# Shaping a minibinder for an Avibacterium plasmid stabilisation protein

The target is a plasmid stabilisation system protein from Avibacterium.

Target sequence: MPAKKLEVTLPAIRQLDEILSSVSDYTGSLKSSEKLNSELQKVFQRIAFLPKIGKKRDDETRELFCRHYRIVYREYDDRVEIITVIHSRRKYPLLSS

Starting minibinder: MSEKIIEKAKEIIEKISGLSIFGLAAIGLKNKVYSVAESGSKEELERAIKMLEEVIEYFEERAKKDKRYKILEKFLKELLKYLKELEKE

Here is the predicted structure of the unmutated complex.
């Protein structure tokens, strides 16, 4: 079956920026951020091919993990949408904001 | 829709995607630009412009504190210029 279109919400874009820049800053190495970026891309593509692989949540979303990062997404008829990418130690759902 | 303007928008989104740590953040924008190119939909173009404006607002603030974001900001604004030109046609 073909992969669904993959979309990333603005909140998820902000979170990805924070994660990848933080990894680069802590390690002093762009290489570590590039590796995490590649791993996240592979997980996003898996979600696009197999939208039901994540654990179903109470709110019509699904989640799965890449390393210690929780990825929350929603499946639509024509696409999947990445909603949140946060460190697993952070509480989810995030409070109203 | 103008194929020449669409081609320039695609070139810019590919440059953005090649910026190391921003590649994943750019995937959503890239998919929207290519979807507009495929469909010719003015409604999709309007949604892509609205999203891009919000993305630019975020990265403008980042660029004030971190010079690594200056080139990303430049390319995002250039992309917006072409998408708005496309909207006027």
């Amino acid at each position: 079956m073909p992969a669904k279109k993959l979309e990333v919400t603005l909140p998820a874009i902000r979170q990805l920026d924070e994660i990848l820049s933080s990894v680069s800053d802590y390690t002093g190495s762009l290489k570590s951020s590039e590796k995490l970026n590649s791993e996240l891309q592979k997980v996003f593509q898996r979600i696009a091919f197999l939208p039901k692989i994540g654990k179903k949540r109470d709110d019509e979303t699904r989640e799965l993990f890449c390393r210690h990062y929780r990825i929350v997404y929603r499946e639509y008829d024509d696409r999947v949408e990445i909603i949140t990418v946060i460190h697993s130690r952070r509480k989810y759902p995030l409070l109203s904001s | 829709m103008s194929e020449k303007i669409i081609e320039k928008a695609k070139e810019i989104i590919e440059k953005i995607s090649g910026l190391s740590i921003f590649g994943l953040a750019a995937i959503g924008l890239k998919n929207k630009v290519y979807s507009v190119a495929e469909s010719g939909s003015k409604e999709e173009l309007e949604r892509a412009i609205k999203m891009l404006e919000e993305v630019i607002e975020y990265f403008e603030e980042r660029a004030k504190k971190d010079k690594r974001y200056k080139i990303l900001e430049k390319f995002l604004k250039e992309l917006l210029k072409y998408l708005k030109e496309l909207e006027k046609e």

Every structure and binding outcome here is a computed prediction, and none has been measured in an experiment.

## The second and third helices and the loop at positions 20 and 21

The first mutant carries the binder replacements I27N and R62K, and it is predicted to underperform the starting design, which remains the incumbent, or best so far. I27 rests against target L6, which the polar asparagine only grazes. K62 keeps arginine's salt bridge to target D17 but loses its hydrogen bond to target S21. Either loss could matter.

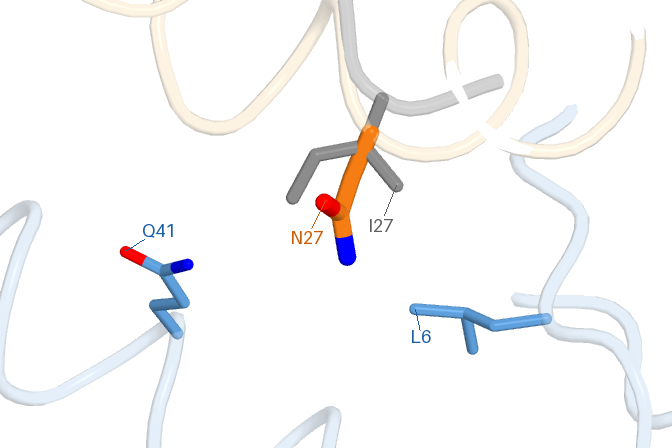
I27N beside target L6 and Q41, with the old side chain gray, the new one orange and target residues blue. The close-ups each come from a single predicted structure, whose polar contacts are dashed; the description keeps to bonds found in a majority of the models.

For S20M with A25L, the predicted result is a loss relative to the incumbent. Methionine trades serine's hydrogen bond to target E34 for packing against target L30 and E34, and L25 settles onto target I13. Binder R68 also loses its salt bridge to target D25, and the new contacts apparently do not compensate.

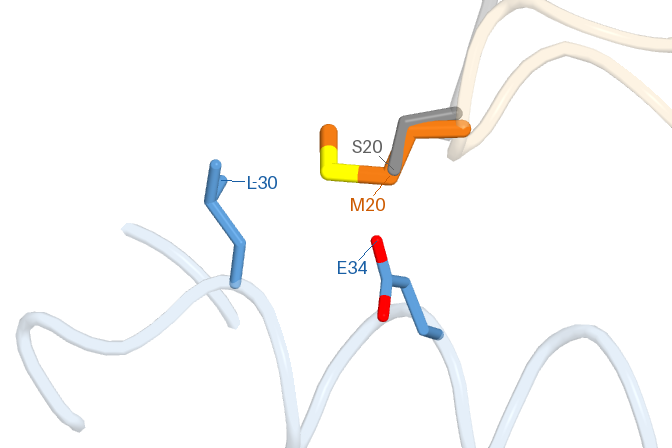
S20M with target L30 and E34.

Predicted binding with L24F and Y58K worsens sharply. In the incumbent, L24 nestles among target L16, N37, L40, Q41 and F44, while Y58 lies against target R14 and hydrogen bonds to target D17. The mutant cannot be placed reliably on the target, so its contacts cannot say which replacement is responsible.

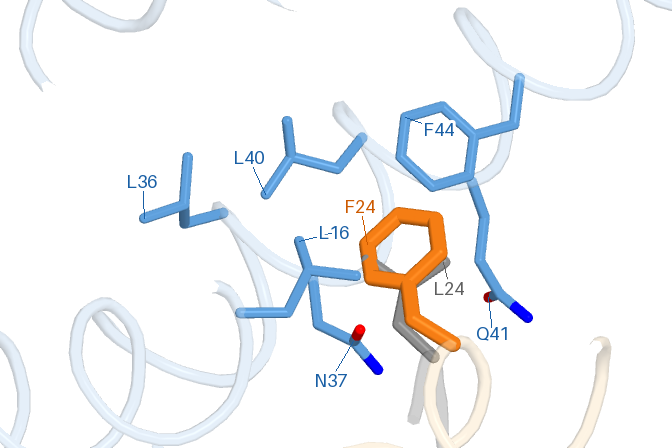
L24F among target L16, N37, L40, Q41 and F44.

Modelling places S20Q with F59N far below the incumbent, with no dependable bound arrangement. F59 ordinarily covers target I13 and D17, and a small polar asparagine probably cannot do the same. Glutamine may also be too long to reproduce serine's hydrogen bond to target E34.

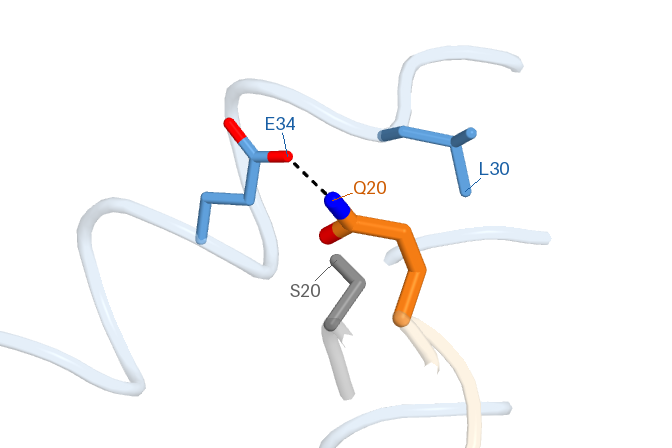
S20Q near target L30 and E34.

Binding after I21L and D66R is predicted to be stronger, and both replacements carry forward. Leucine keeps the contact with target S33 and adds target E34. D66 has no lasting partner on the target, whereas R66 forms a salt bridge with target D25. Turning a negative charge positive near an aspartate makes chemical sense, though the leucine may contribute too.

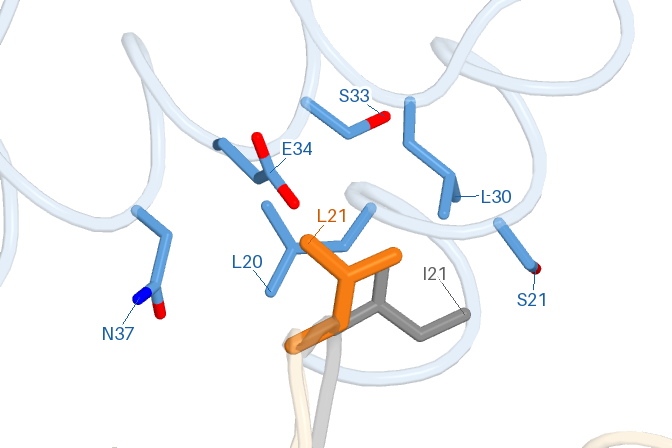
I21L with target L30, S33, E34 and N37.

With L21A and I27V, the binder is expected to underperform the new incumbent. Both side chains shrink: A21 only brushes target L20 and S33, and V27 holds target L6 but no longer reaches target V8. Thinner packing is the likely cost.

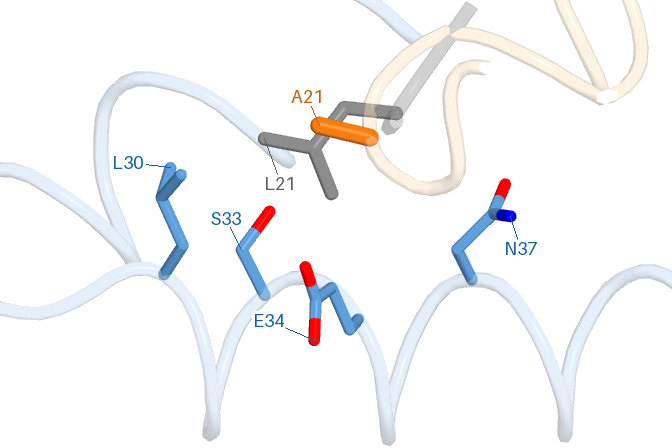
L21A facing target S33, E34 and N37.

The computed result for L21W with I27M is a loss against the incumbent. Despite its size, tryptophan gives up leucine's packing against target S33 and E34 and merely skims target L20 and N37. M27 keeps target L6 but exchanges target V8 for Q41. Shape seems to count for more than bulk.

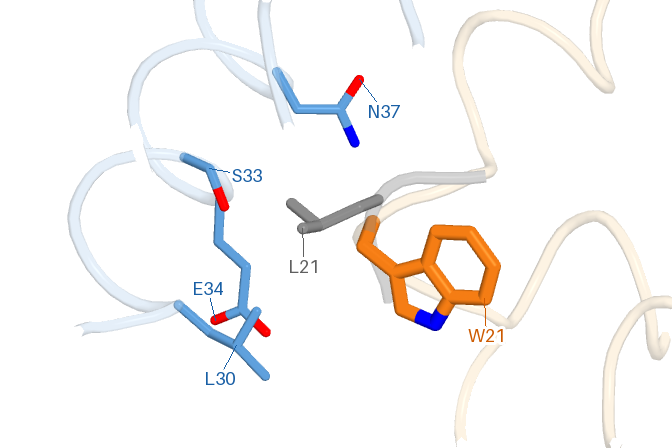
L21W beside target S33, E34 and N37.

Modelled binding with L21Y and F59M worsens greatly. Y21 makes only glancing contact with target D17 and L20, while M59 loses target I13 and hardly meets target D17. Together with the earlier mutants, this suggests a preference for leucine at 21 and an aromatic ring at 59, although neither is tested alone.

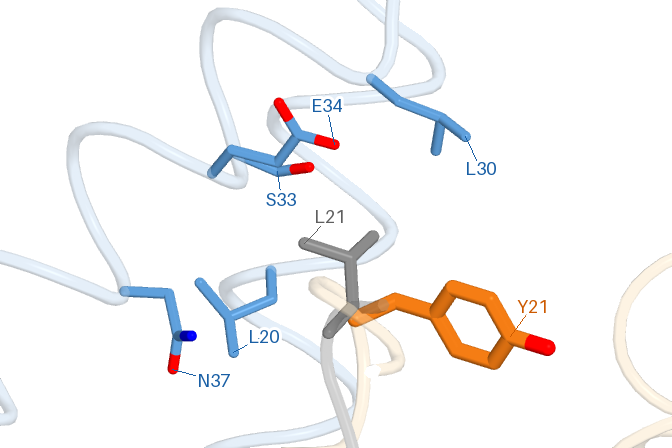
L21Y among target L20, S33, E34 and N37.

## The core around target I13 and D17

The prediction for A25H with E54Q places it below the incumbent. Histidine retains alanine's contact with target I13 and adds a hydrogen bond to target D17, and Q54 lies against target L10 just as glutamate does. The contacts do not explain the drop.

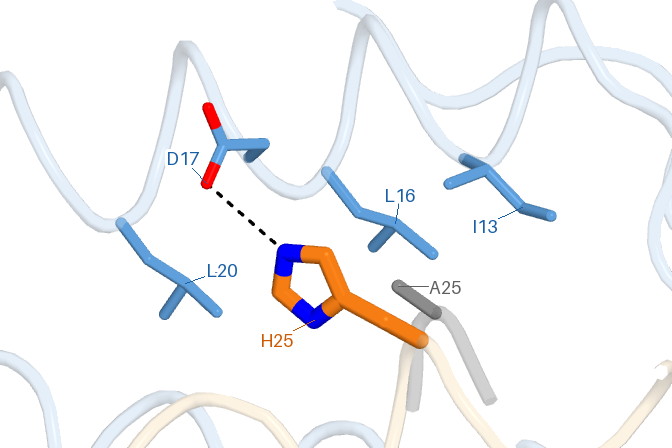
A25H with target I13, L16, D17 and L20.

After L24F and M51F, predicted binding is stronger, and this mutant becomes the incumbent. F24 keeps target L16 but leaves target N37, L40, Q41 and F44 for target I13, D17 and L20. Where M51 only grazes target V8 and I13, F51 sits against target L10 and I13. The rings plausibly cover this largely hydrophobic stretch more fully. Since F24 is acceptable here, suspicion for the earlier L24F result shifts toward its partner, Y58K.

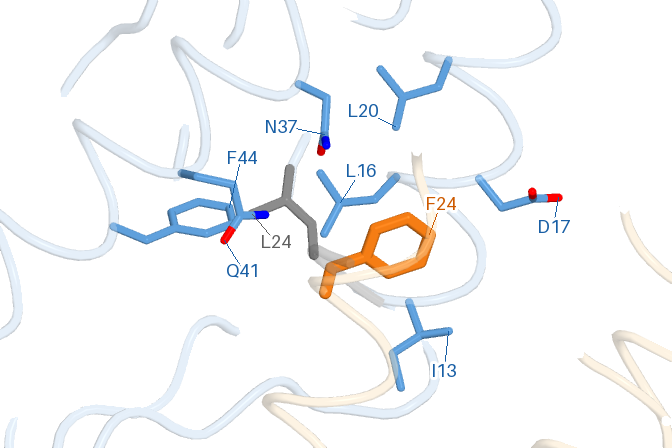
L24F with target I13, L16, D17, L20, N37, Q41 and F44.

Carrying I12V and Y58K, the binder is predicted to underperform the incumbent by a wide margin, and no trustworthy complex emerges. I12 has no steady contact with the target, so the tyrosine is the likelier loss. Lysine could in principle pair with target D17, but it lacks the flat ring that lies across target R14 and D17.

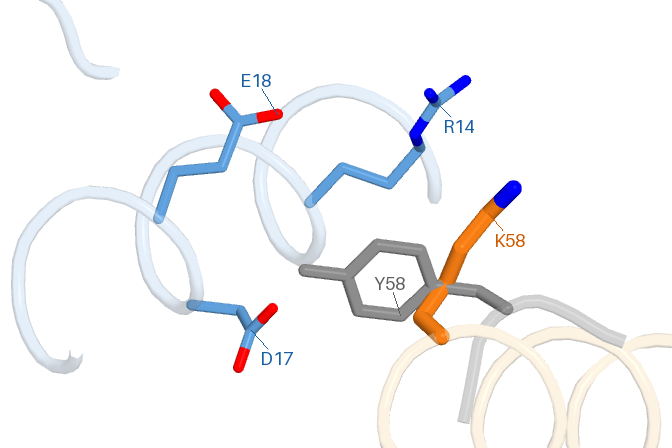
Y58K beside target R14, D17 and E18.

For F24D with F59E, the modelled result is a heavy loss relative to the incumbent, with no convincing placement on the target. Both original rings touch target I13 and D17. Substituting acids removes hydrophobic surface and probably brings negative charges up against that aspartate.

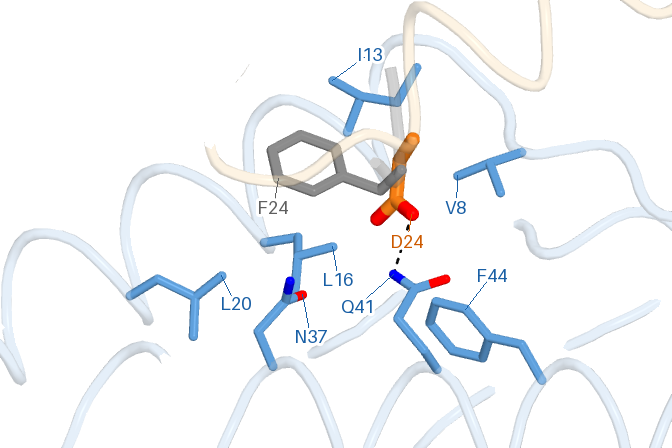
F24D among target I13, L16, L20 and N37.

## The polar patch at target N37 and Q41, and back to the third helix

Predicted binding with G23N and E61K improves, and both replacements join the incumbent. Glycine has no side chain to offer, while N23 hydrogen bonds to target N37 and leans on target Q41. Binder R68 also gains hydrogen bonds to target S21 and S24 and contact with target L30. Position 61 has no stable target contact before or after, so N23 is the more direct explanation, though an indirect effect of K61 remains possible.

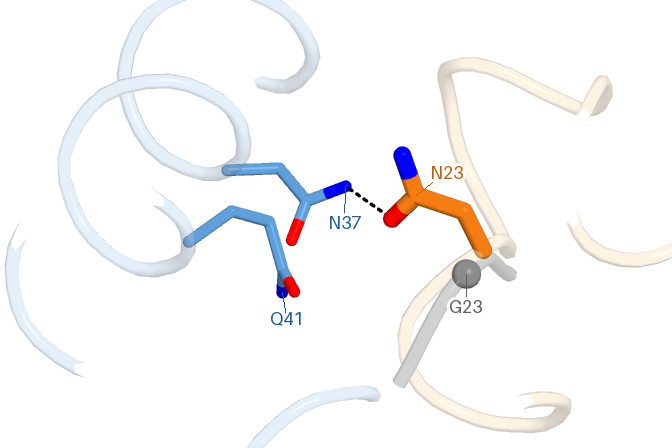
G23N with target N37 and Q41.

Modelling puts Y58K with K88G far below the incumbent and leaves the bound arrangement uncertain. K88 does not engage the target, although glycine there could loosen the end of the fourth helix. The feature shared with earlier large losses is the removal of Y58 from target R14 and D17.

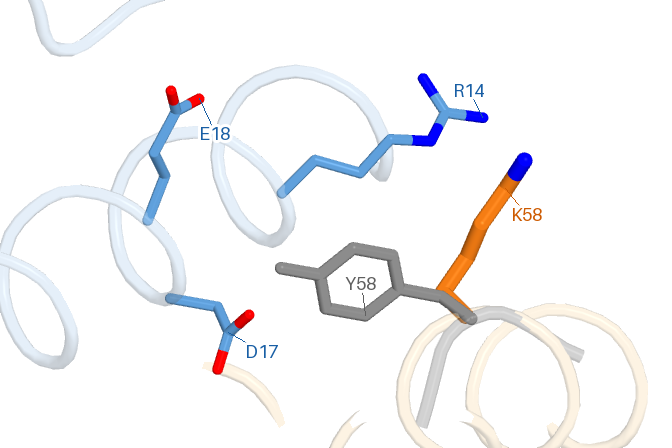
Y58K near target R14, D17 and E18.

Binding after S20P and V55F is expected to be weaker. Proline has neither a hydroxyl nor a backbone NH, and position 20 loses its hydrogen bonds to target E34 and N37. F55 presses on target L10 and I13, which valine only brushes, but binder F24 shifts from target I13, D17 and L20 toward target L40 and Q41. Either disturbance could account for the decline.

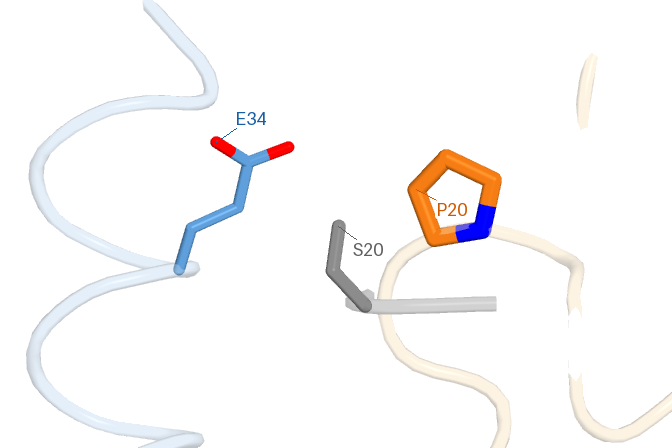
S20P next to target E34.

With V55F and Y58K, the binder falls far short of the incumbent in the prediction, and there is no reliable complex to inspect. Whatever a larger residue at 55 might add near target L10 and I13, it does not appear to make up for the tyrosine at target R14 and D17.

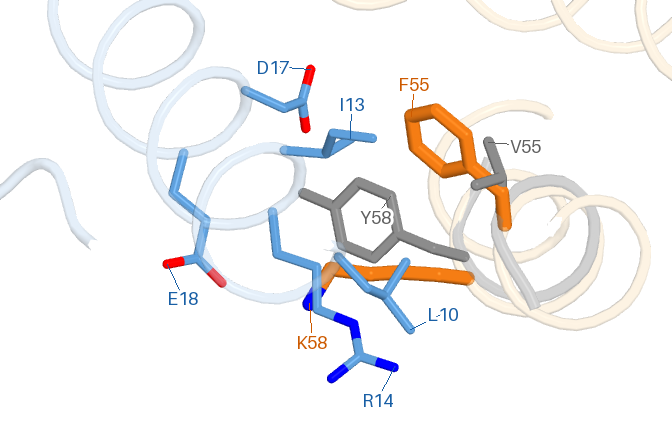
Y58K and V55F laid onto the incumbent's pose, with target L10, I13, R14, D17 and E18.

## The target strand from K5 to V8

The predicted result for N31Q with V55F is a loss relative to the incumbent. N31 touches target K5 and E7 and hydrogen bonds to the backbone of target L6, whereas the longer Q31 touches and bonds to target E7. F55 again meets target L10 and I13, and binder F24 again leaves target I13 and D17, hinting that a ring at 55 crowds the core.

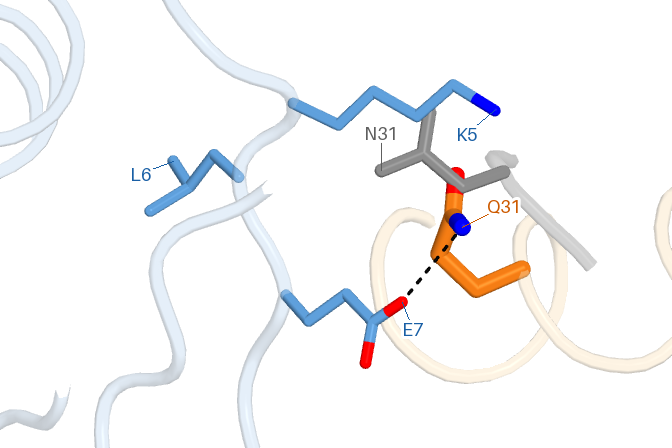
N31Q beside target K5, L6 and E7.

Computed binding with N31Q and G40Q holds about level, and the incumbent stays. Q31 keeps the contacts with target K5 and E7 without the backbone hydrogen bond to target L6, and position 40 remains out of steady contact. That bond therefore looks dispensable, which points to V55F as the likelier liability in the previous mutant.

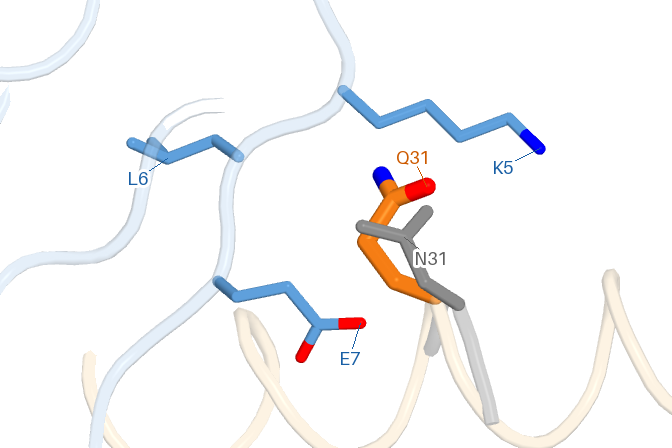
N31Q along target K5, L6 and E7.

The prediction for N31Q with Y58K places it far below the incumbent, without a credible bound structure. Because Q31 is tolerated alongside G40Q, the probable cause is losing the Y58 ring and its hydrogen bond to target D17. Every mutant containing Y58K fares this badly, whatever its partner.

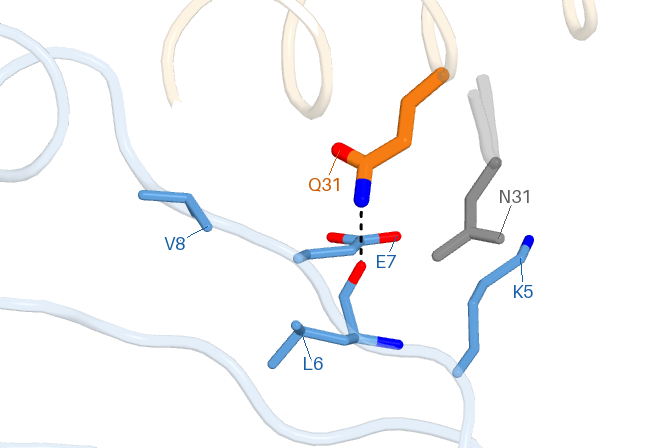
N31Q with target K5, L6, E7 and V8.

## The whole interface

The best design overall carries I21L, G23N, L24F, M51F, E61K and D66R. It is predicted to bind far better than the starting design, and its interface is modelled with confidence.

Final sequence: MSEKIIEKAKEIIEKISGLSLFNFAAIGLKNKVYSVAESGSKEELERAIKFLEEVIEYFEKRAKKRKRYKILEKFLKELLKYLKELEKE

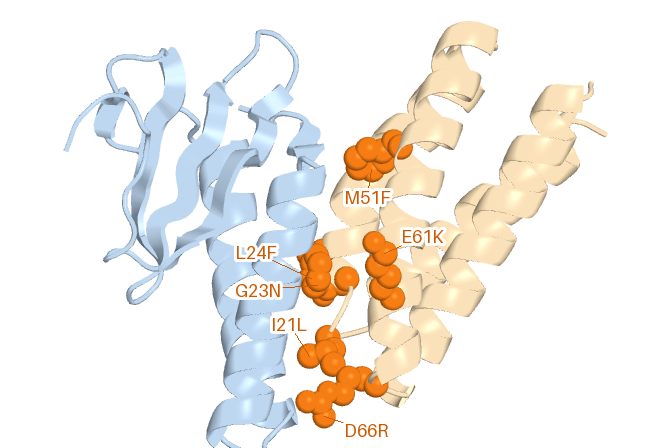
The final complex, with the target pale blue, the binder pale orange and the side chains that differ from the start as orange spheres.

The predictions favor an aromatic core laid over the target helix from L10 to L20. Binder F24, F51 and F59 converge on target I13, while binder Y58 and Y69 hydrogen bond to target D17 and binder R62 pairs with its charge. Since replacements always come in pairs, individual preferences are inferences, and the case for tyrosine over lysine at 58 is the strongest.

Around that core, the favored binder has serine at 20 for target E34, leucine at 21 against target S33 and E34, and asparagine at 23 for target N37. Arginine at 66 complements target D25, and arginine at 68 reaches target S21 and S24. Along the target strand, isoleucine at 27 covers target L6 and V8, binder K32 pairs with target E7, and position 31 accepts asparagine or glutamine.

The predictions disfavor mutants that put lysine at 58, acids at 24 and 59, or asparagine or methionine in place of the F59 ring. They also lean against replacing S20 or I27, against alanine or large aromatics at 21, and against extra bulk at 25 or 55, even where that bulk makes new contacts with the target.